Tuning an antibody against a nucleotidyltransferase domain

The target, a nucleotidyltransferase domain-containing protein from an Acidobacteriota bacterium: MKKNAKEIQSLCRQIVENFNPQKIILFGSHAYGKPNEDSDVDLLVIMPFEGDNAYKGVEILLSLKTKIPLDLLVRTSEQVGARIEMEDFFMREIMEQGKVLYESDNARMG

The starting antibody Fv: VH: QVQLQHSGGGLEQPGGSLRISCAASGFTLSLYGISWVRQAPGKGLQWVSTIWLSGSDTHYADSVRGRFTVSRDTSKNMVYLQMNSLRVEDTALYYCVKDDDYDDFWGQGTLVTVSS VL: DIQMTQSPATLSVSPGETVTLSCRASQSGFSWLAWYRHKAGQAPMILVSGYDKRASGAPARFSGSGYGTEFTLTITSLQSEDFAVYYCLQQYGDTVTFGQGTKVEVK

A model of the two together, with the target as the first chain:
Amino acid sequence: MKKNAKEIQSLCRQIVENFNPQKIILFGSHAYGKPNEDSDVDLLVIMPFEGDNAYKGVEILLSLKTKIPLDLLVRTSEQVGARIEMEDFFMREIMEQGKVLYESDNARMG
Amino acid sequence: QVQLQHSGGGLEQPGGSLRISCAASGFTLSLYGISWVRQAPGKGLQWVSTIWLSGSDTHYADSVRGRFTVSRDTSKNMVYLQMNSLRVEDTALYYCVKDDDYDDFWGQGTLVTVSS
Amino acid sequence: DIQMTQSPATLSVSPGETVTLSCRASQSGFSWLAWYRHKAGQAPMILVSGYDKRASGAPARFSGSGYGTEFTLTITSLQSEDFAVYYCLQQYGDTVTFGQGTKVEVK
């Protein structure tokens, strides 16, 4: 059972307005699995940043106004590219099967 | 100031096609979901379609799936509903609606009449 | 297939009365629920969304509540502009469904 699309899109807009990401991808059970009511919404946020991935993820999570259980991954485009070159199944599944919720005009060209 | 200006309504025959449009101003179109909602004469409100932020995340009511296509052109600030294989029951006042979390904004609507 | 059933179909009341409108969903679960007032000749006006959050332009006399599959809109002290048709709306996953409407008319 999928979470309400309106709530997921509201999260997407909050991230875009505050962090100006290159891309946001919905993955996991809400994108291609069978969620239950305890399932987290899984988002990959691709954006430039420096420092620890987990710290950046916490920064984004703290900025969100949401009641939805959310699992947030934050990666640079270089980090995603490196994982794809390593044939990381997890990242390949996200990039191939995930639902793109947002893509900046610059990301489409680059 | 948010505005949603409708155009493109009119009379068509069953089996025909029509594209209706909604011109958006006062907000960034790519940051909001846009829905089409219709009301047939003497009937209640019926959701038709939604286009979300990506522009490719589109959804349709069962009654129109495969016949109607929602799309947008952010460079022109336009949202479109392409209606193919029209049926008499598609006769309605069509609204475009800007989704804004706990609020929304409705255009004035445009009338589509499908009759022989 | 989500179905939204509103009751009553028609309600005859006097100005100043307090009324409660009902909306029943055919399925429970994660959803988004809203209430609209629709006066003839005007676009629908959102009153309550997210089950119980009053929309920014909605008068304070409107409040929403509900649990499971049962949802209500309460209108305290009806005003002349409140004689209209009311719709509940549910967004469940990727689909949106309106109820069939409740007509509130002057007695």

The site spans a helix from Ala5 to Val16, strands carrying Leu26 and Lys99 to Tyr102, and nearby loops. Numbering is sequential along each chain, and residues without a heavy-chain or light-chain label are the target's. All structures and binding effects here are computed, not measured. Each mutant is made from the working design, the best so far.

Which is predicted to bind more tightly, the starting design or a mutant taking heavy-chain tyrosine 32 to tryptophan, heavy-chain aspartate 101 to serine and light-chain phenylalanine 30 to leucine? The starting design. The tryptophan still rests against Arg13, but the serine gives up the aspartate's salt bridge to Arg13 and hydrogen bond to Ser10, and the leucine lets go of Lys3 and Glu37. The lost charge pair is a plausible cause, though untested alone.

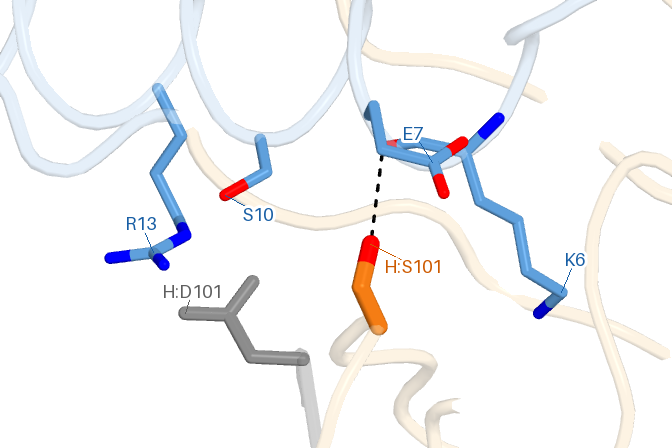
Heavy-chain aspartate 101 to serine, with the old side chain gray, the new one orange, and target Lys6, Ser10 and Arg13 blue. Only one of the repeated predictions is pictured each time, with dashes for its possible hydrogen bonds; the text counts only contacts that most of the models share.

Should I expect a boost from heavy-chain aspartate 99 to lysine, heavy-chain aspartate 100 to asparagine and light-chain tryptophan 32 to leucine? No, expect a steep decline, with no reliable pose. The first aspartate paired with Lys6, the second grazed Arg13, and the tryptophan lay against Lys6 and Glu7. Removing two acids and adding a base probably suits this positive patch poorly.

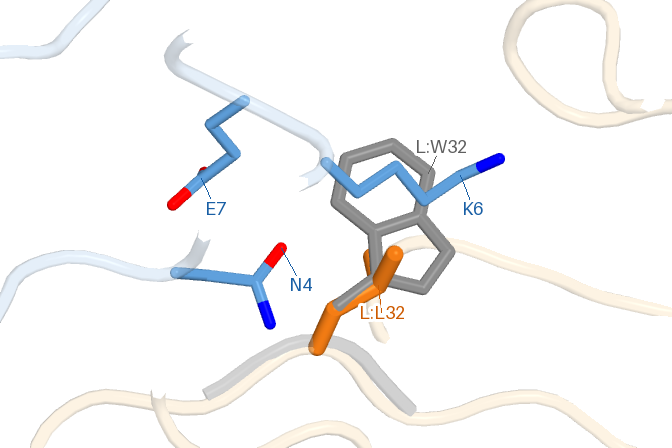
Light-chain tryptophan 32 to leucine, laid onto the earlier pose beside Asn4, Lys6 and Glu7.

Does heavy-chain serine 54 to arginine improve predicted binding? No, it is about the same. The serine touches Leu101 and bonds to it backbone to backbone. The arginine instead lies against Val100 and forms a salt bridge with Glu103, apparently an even trade.

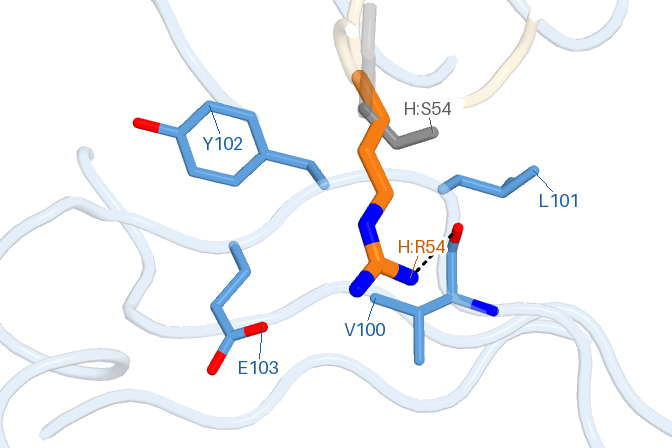
Heavy-chain serine 54 to arginine, near Val100, Leu101 and Glu103.

Compare the working design with a mutant taking heavy-chain leucine 53 to proline, light-chain phenylalanine 30 to isoleucine and light-chain glutamine 91 to aspartate: which is modelled to bind better? The working design. The proline meets Gln9 where the leucine covered Cys12 and Arg13, the isoleucine finds no steady partner, and the aspartate exchanges a hydrogen bond with Asn4 for contact with Lys6. The pose also shifts, so blame is hard to assign.

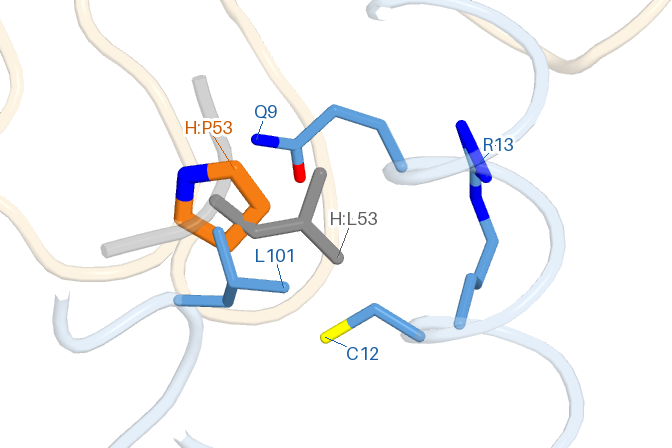
Heavy-chain leucine 53 to proline, near Gln9, Cys12 and Arg13.

Should I expect heavy-chain leucine 31 to methionine to strengthen binding? No, expect little change. The methionine keeps the backbone hydrogen bond to Arg13 and the contact with Val16, and adds packing against Arg13 and Glu17. Some light-chain contacts fade, perhaps offsetting that reach.

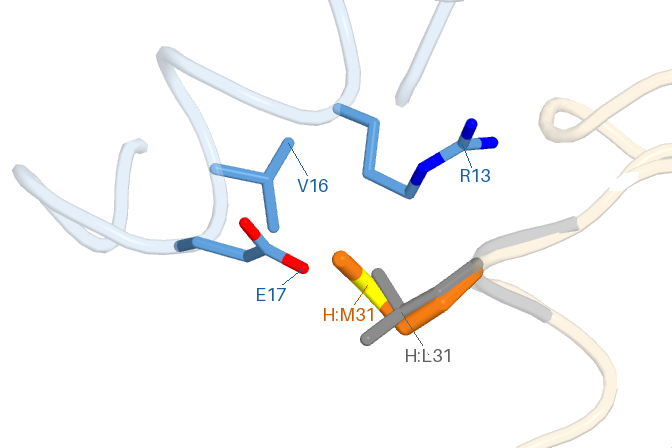
Heavy-chain leucine 31 to methionine, near Arg13, Val16 and Glu17.

Is a mutant with heavy-chain tyrosine 32 to tryptophan, light-chain glycine 93 to phenylalanine and light-chain aspartate 94 to glutamate a predicted improvement? No, it is neither better nor worse. The tryptophan stays on Arg13, and the phenylalanine preserves a backbone bond to Ala5 while adding contact with Lys2. The longer glutamate forms a salt bridge with Lys99, which the aspartate only brushed. Extra contacts need not bring a gain.

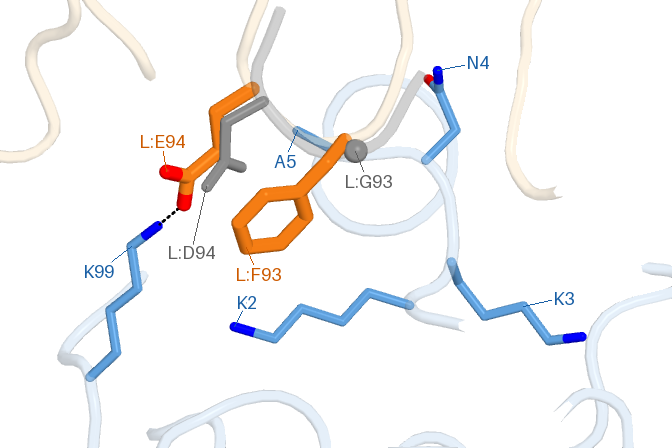
Light-chain glycine 93 to phenylalanine and aspartate 94 to glutamate, near Lys2, Ala5 and Lys99.

Which should bind more tightly, the working design or a mutant taking heavy-chain serine 56 to tyrosine, heavy-chain aspartate 99 to leucine and light-chain phenylalanine 30 to glutamate? The mutant is predicted to, and all three edits carry forward. In a shifted pose, the tyrosine lies against Leu26, Lys99 and Leu101, where the serine had no lasting contact. The leucine trades the Lys6 salt bridge for a backbone hydrogen bond to Gln9, and the glutamate leaves Lys3 and Glu37. An aromatic ring suits those greasy strand side chains, but the credit belongs to the set.

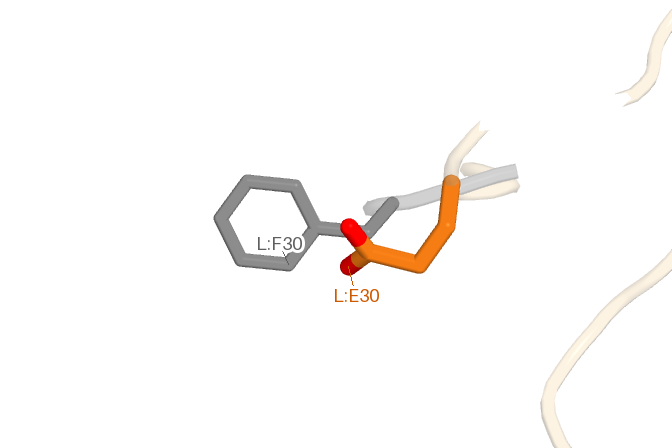
Light-chain phenylalanine 30 to glutamate, with the old binder laid onto the new pose and no target residue close enough to draw.

Should I expect a gain from three heavy-chain edits, leucine 31 to proline, serine 54 to alanine and tyrosine 56 to valine? No, expect a decline. The pose moves, and the proline loses Val16 while gaining a backbone bond to Gln9. The alanine lacks the serine's hydrogen bonds to the Val100 and Leu101 backbone, and the valine touches Lys2 and Lys99 but misses Leu26 and Leu101. A looser hold on the strands may explain it.

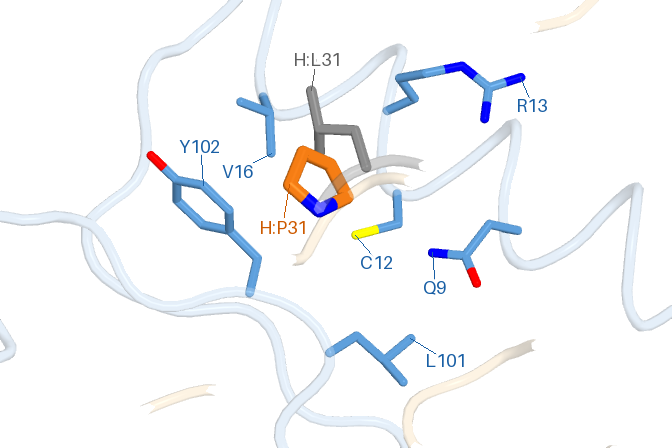
Heavy-chain leucine 31 to proline, near Gln9, Arg13, Val16 and Tyr102.

Does predicted binding improve with heavy-chain leucine 53 to proline, heavy-chain tyrosine 56 to serine and light-chain alanine 55 to aspartate? No, it regresses sharply, and no pose is dependable. The leucine sat against Gln9, Cys12 and Leu101 and the tyrosine covered the strands, whereas the alanine made no regular contact. Losing both large side chains probably strips away much of the nonpolar packing.

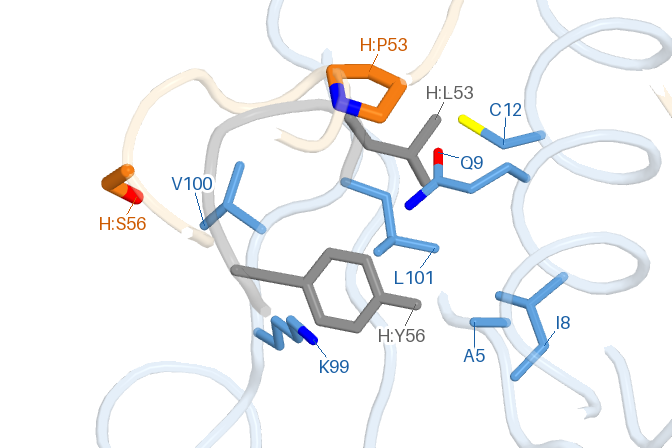
Heavy-chain leucine 53 to proline and tyrosine 56 to serine, near Gln9, Cys12, Lys99 and Leu101.

Compare light-chain aspartate 94 to isoleucine with the working design: which is predicted to hold the target better? The working design, by a wide margin. In its pose the aspartate forms a salt bridge with Lys3, while the isoleucine engages nothing consistently. Heavy-chain Ser54 also loses its hydrogen bonds to Leu101. An acid seems to suit this lysine-rich corner, consistent with glutamate being tolerated earlier.

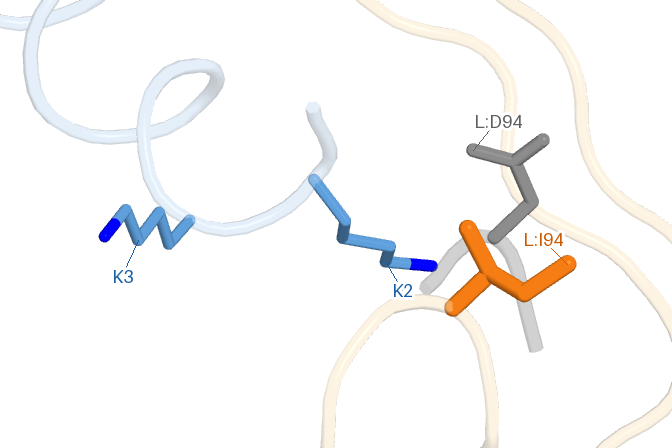
Light-chain aspartate 94 to isoleucine, near Lys2 and Lys3.

Should I expect heavy-chain serine 54 to threonine to boost binding? Yes, a boost is predicted, and the edit joins the working design. The threonine keeps the hydrogen bond to the Val100 backbone and still touches Leu101, though it no longer bonds to it. Backbone bonds to the helix also rearrange. Its added methyl group may help seat the loop, but the contacts do not settle this.

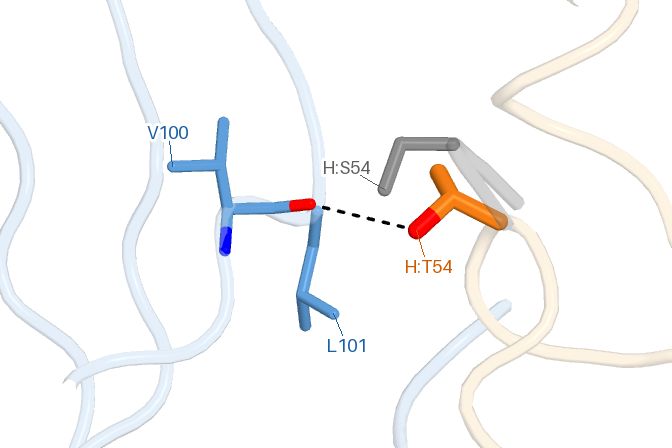
Heavy-chain serine 54 to threonine, near Val100 and Leu101.

Does heavy-chain tyrosine 102 to phenylalanine represent a predicted improvement? No, the two look equivalent. Neither ring stays in contact with the target, so the hydroxyl appears dispensable.

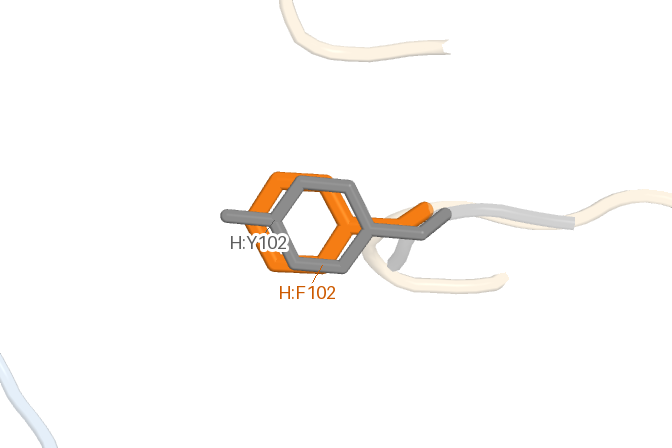
Heavy-chain tyrosine 102 to phenylalanine, with no target residue close enough to draw.

Which is expected to bind better, the working design or a mutant taking heavy-chain tryptophan 52 to aspartate, tyrosine 56 to aspartate and aspartate 101 to histidine? The working design, by far, and the mutant has no convincing pose. The tryptophan covered Ala5, Lys6 and Gln9, the tyrosine covered Lys99 and Leu101, and the aspartate held Ser10 and Arg13. Even near lysines, small acids presumably cannot replace broad rings, although the lost salt bridge may matter too.

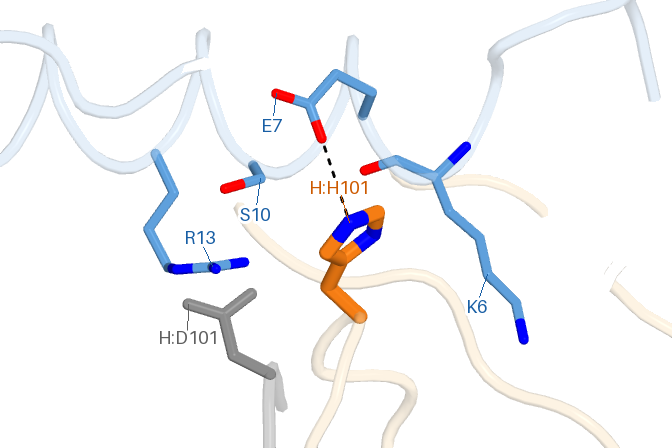
Heavy-chain aspartate 101 to histidine, near Lys6, Ser10 and Arg13.

Should I expect tighter binding from heavy-chain leucine 29 to phenylalanine? Yes, a gain is predicted, and the edit is kept. Neither side chain has steady contact with the target, so the effect is probably indirect, perhaps through loop shape. Heavy-chain Leu53 regains Cys12, heavy-chain Tyr56 regains Leu26, and backbone bonding to Gln9 moves to heavy-chain Gly33.

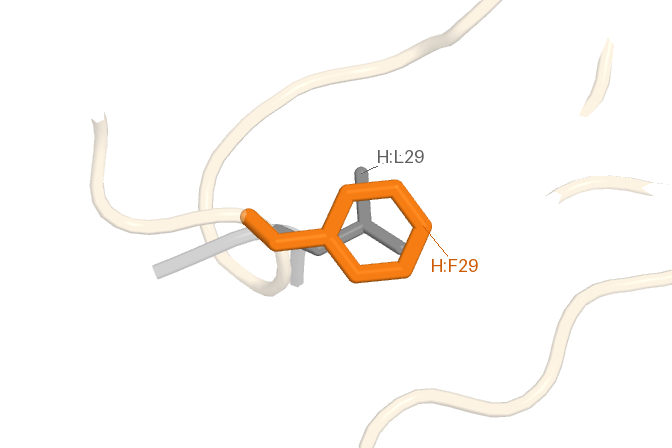
Heavy-chain leucine 29 to phenylalanine, with no target residue near enough to show.

Is heavy-chain aspartate 100 to tryptophan an improvement in modelled binding? No, a regression. The aspartate makes a salt bridge with Arg13 and a backbone hydrogen bond with Lys6, while the tryptophan only skims Lys6 and Gln9. Charge seems more useful here than bulk.

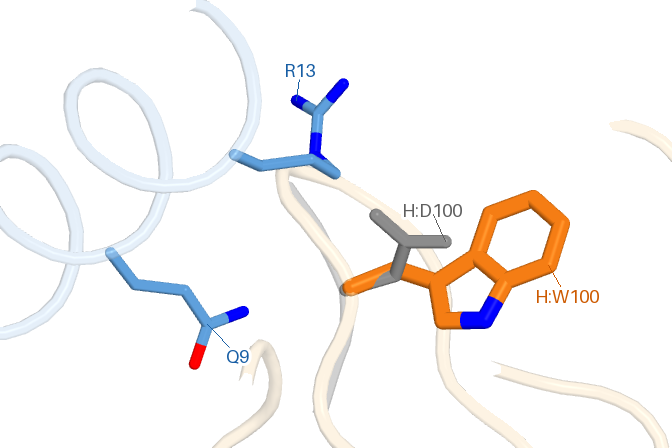
Heavy-chain aspartate 100 to tryptophan, near Gln9 and Arg13.

The best design carries heavy-chain Phe29, Thr54, Tyr56 and Leu99 with light-chain Glu30. It is predicted to bind far better than the start, with a confidently modelled interface.

Its sequence: VH: QVQLQHSGGGLEQPGGSLRISCAASGFTFSLYGISWVRQAPGKGLQWVSTIWLTGYDTHYADSVRGRFTVSRDTSKNMVYLQMNSLRVEDTALYYCVKLDDYDDFWGQGTLVTVSS VL: DIQMTQSPATLSVSPGETVTLSCRASQSGESWLAWYRHKAGQAPMILVSGYDKRASGAPARFSGSGYGTEFTLTITSLQSEDFAVYYCLQQYGDTVTFGQGTKVEVK

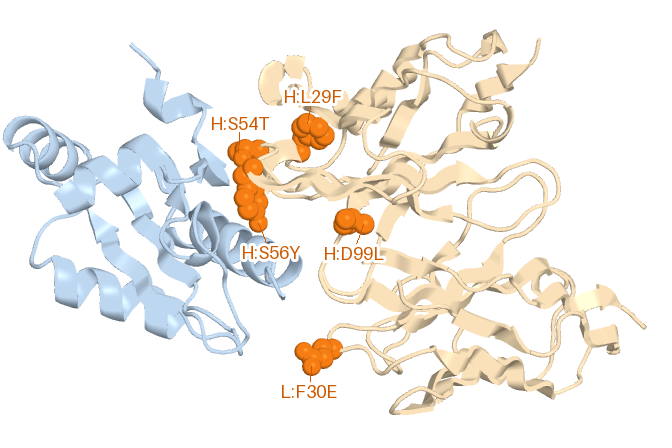
The final complex, with the target pale blue, the binder pale orange and side chains that differ from the start as orange spheres.

Against this target, the predictions favor acids at heavy-chain 100 and 101 facing Arg13, with heavy-chain Leu31 and Tyr32 packed around it. They favor large nonpolar or aromatic side chains at heavy-chain 52, 53 and 56, covering the helix and the strand residues Leu26 and Leu101, though these were changed only in combinations. Light-chain Trp32 adds a ring against Lys6. Threonine suits heavy-chain 54, beside the Val100 backbone, and phenylalanine seems to help indirectly at heavy-chain 29. An acid is favored at light-chain 94, even though its Lys3 bridge is not evident in the final model. The predictions discourage removing those acids, shrinking the packing residues, and combinations that put proline at heavy-chain 53.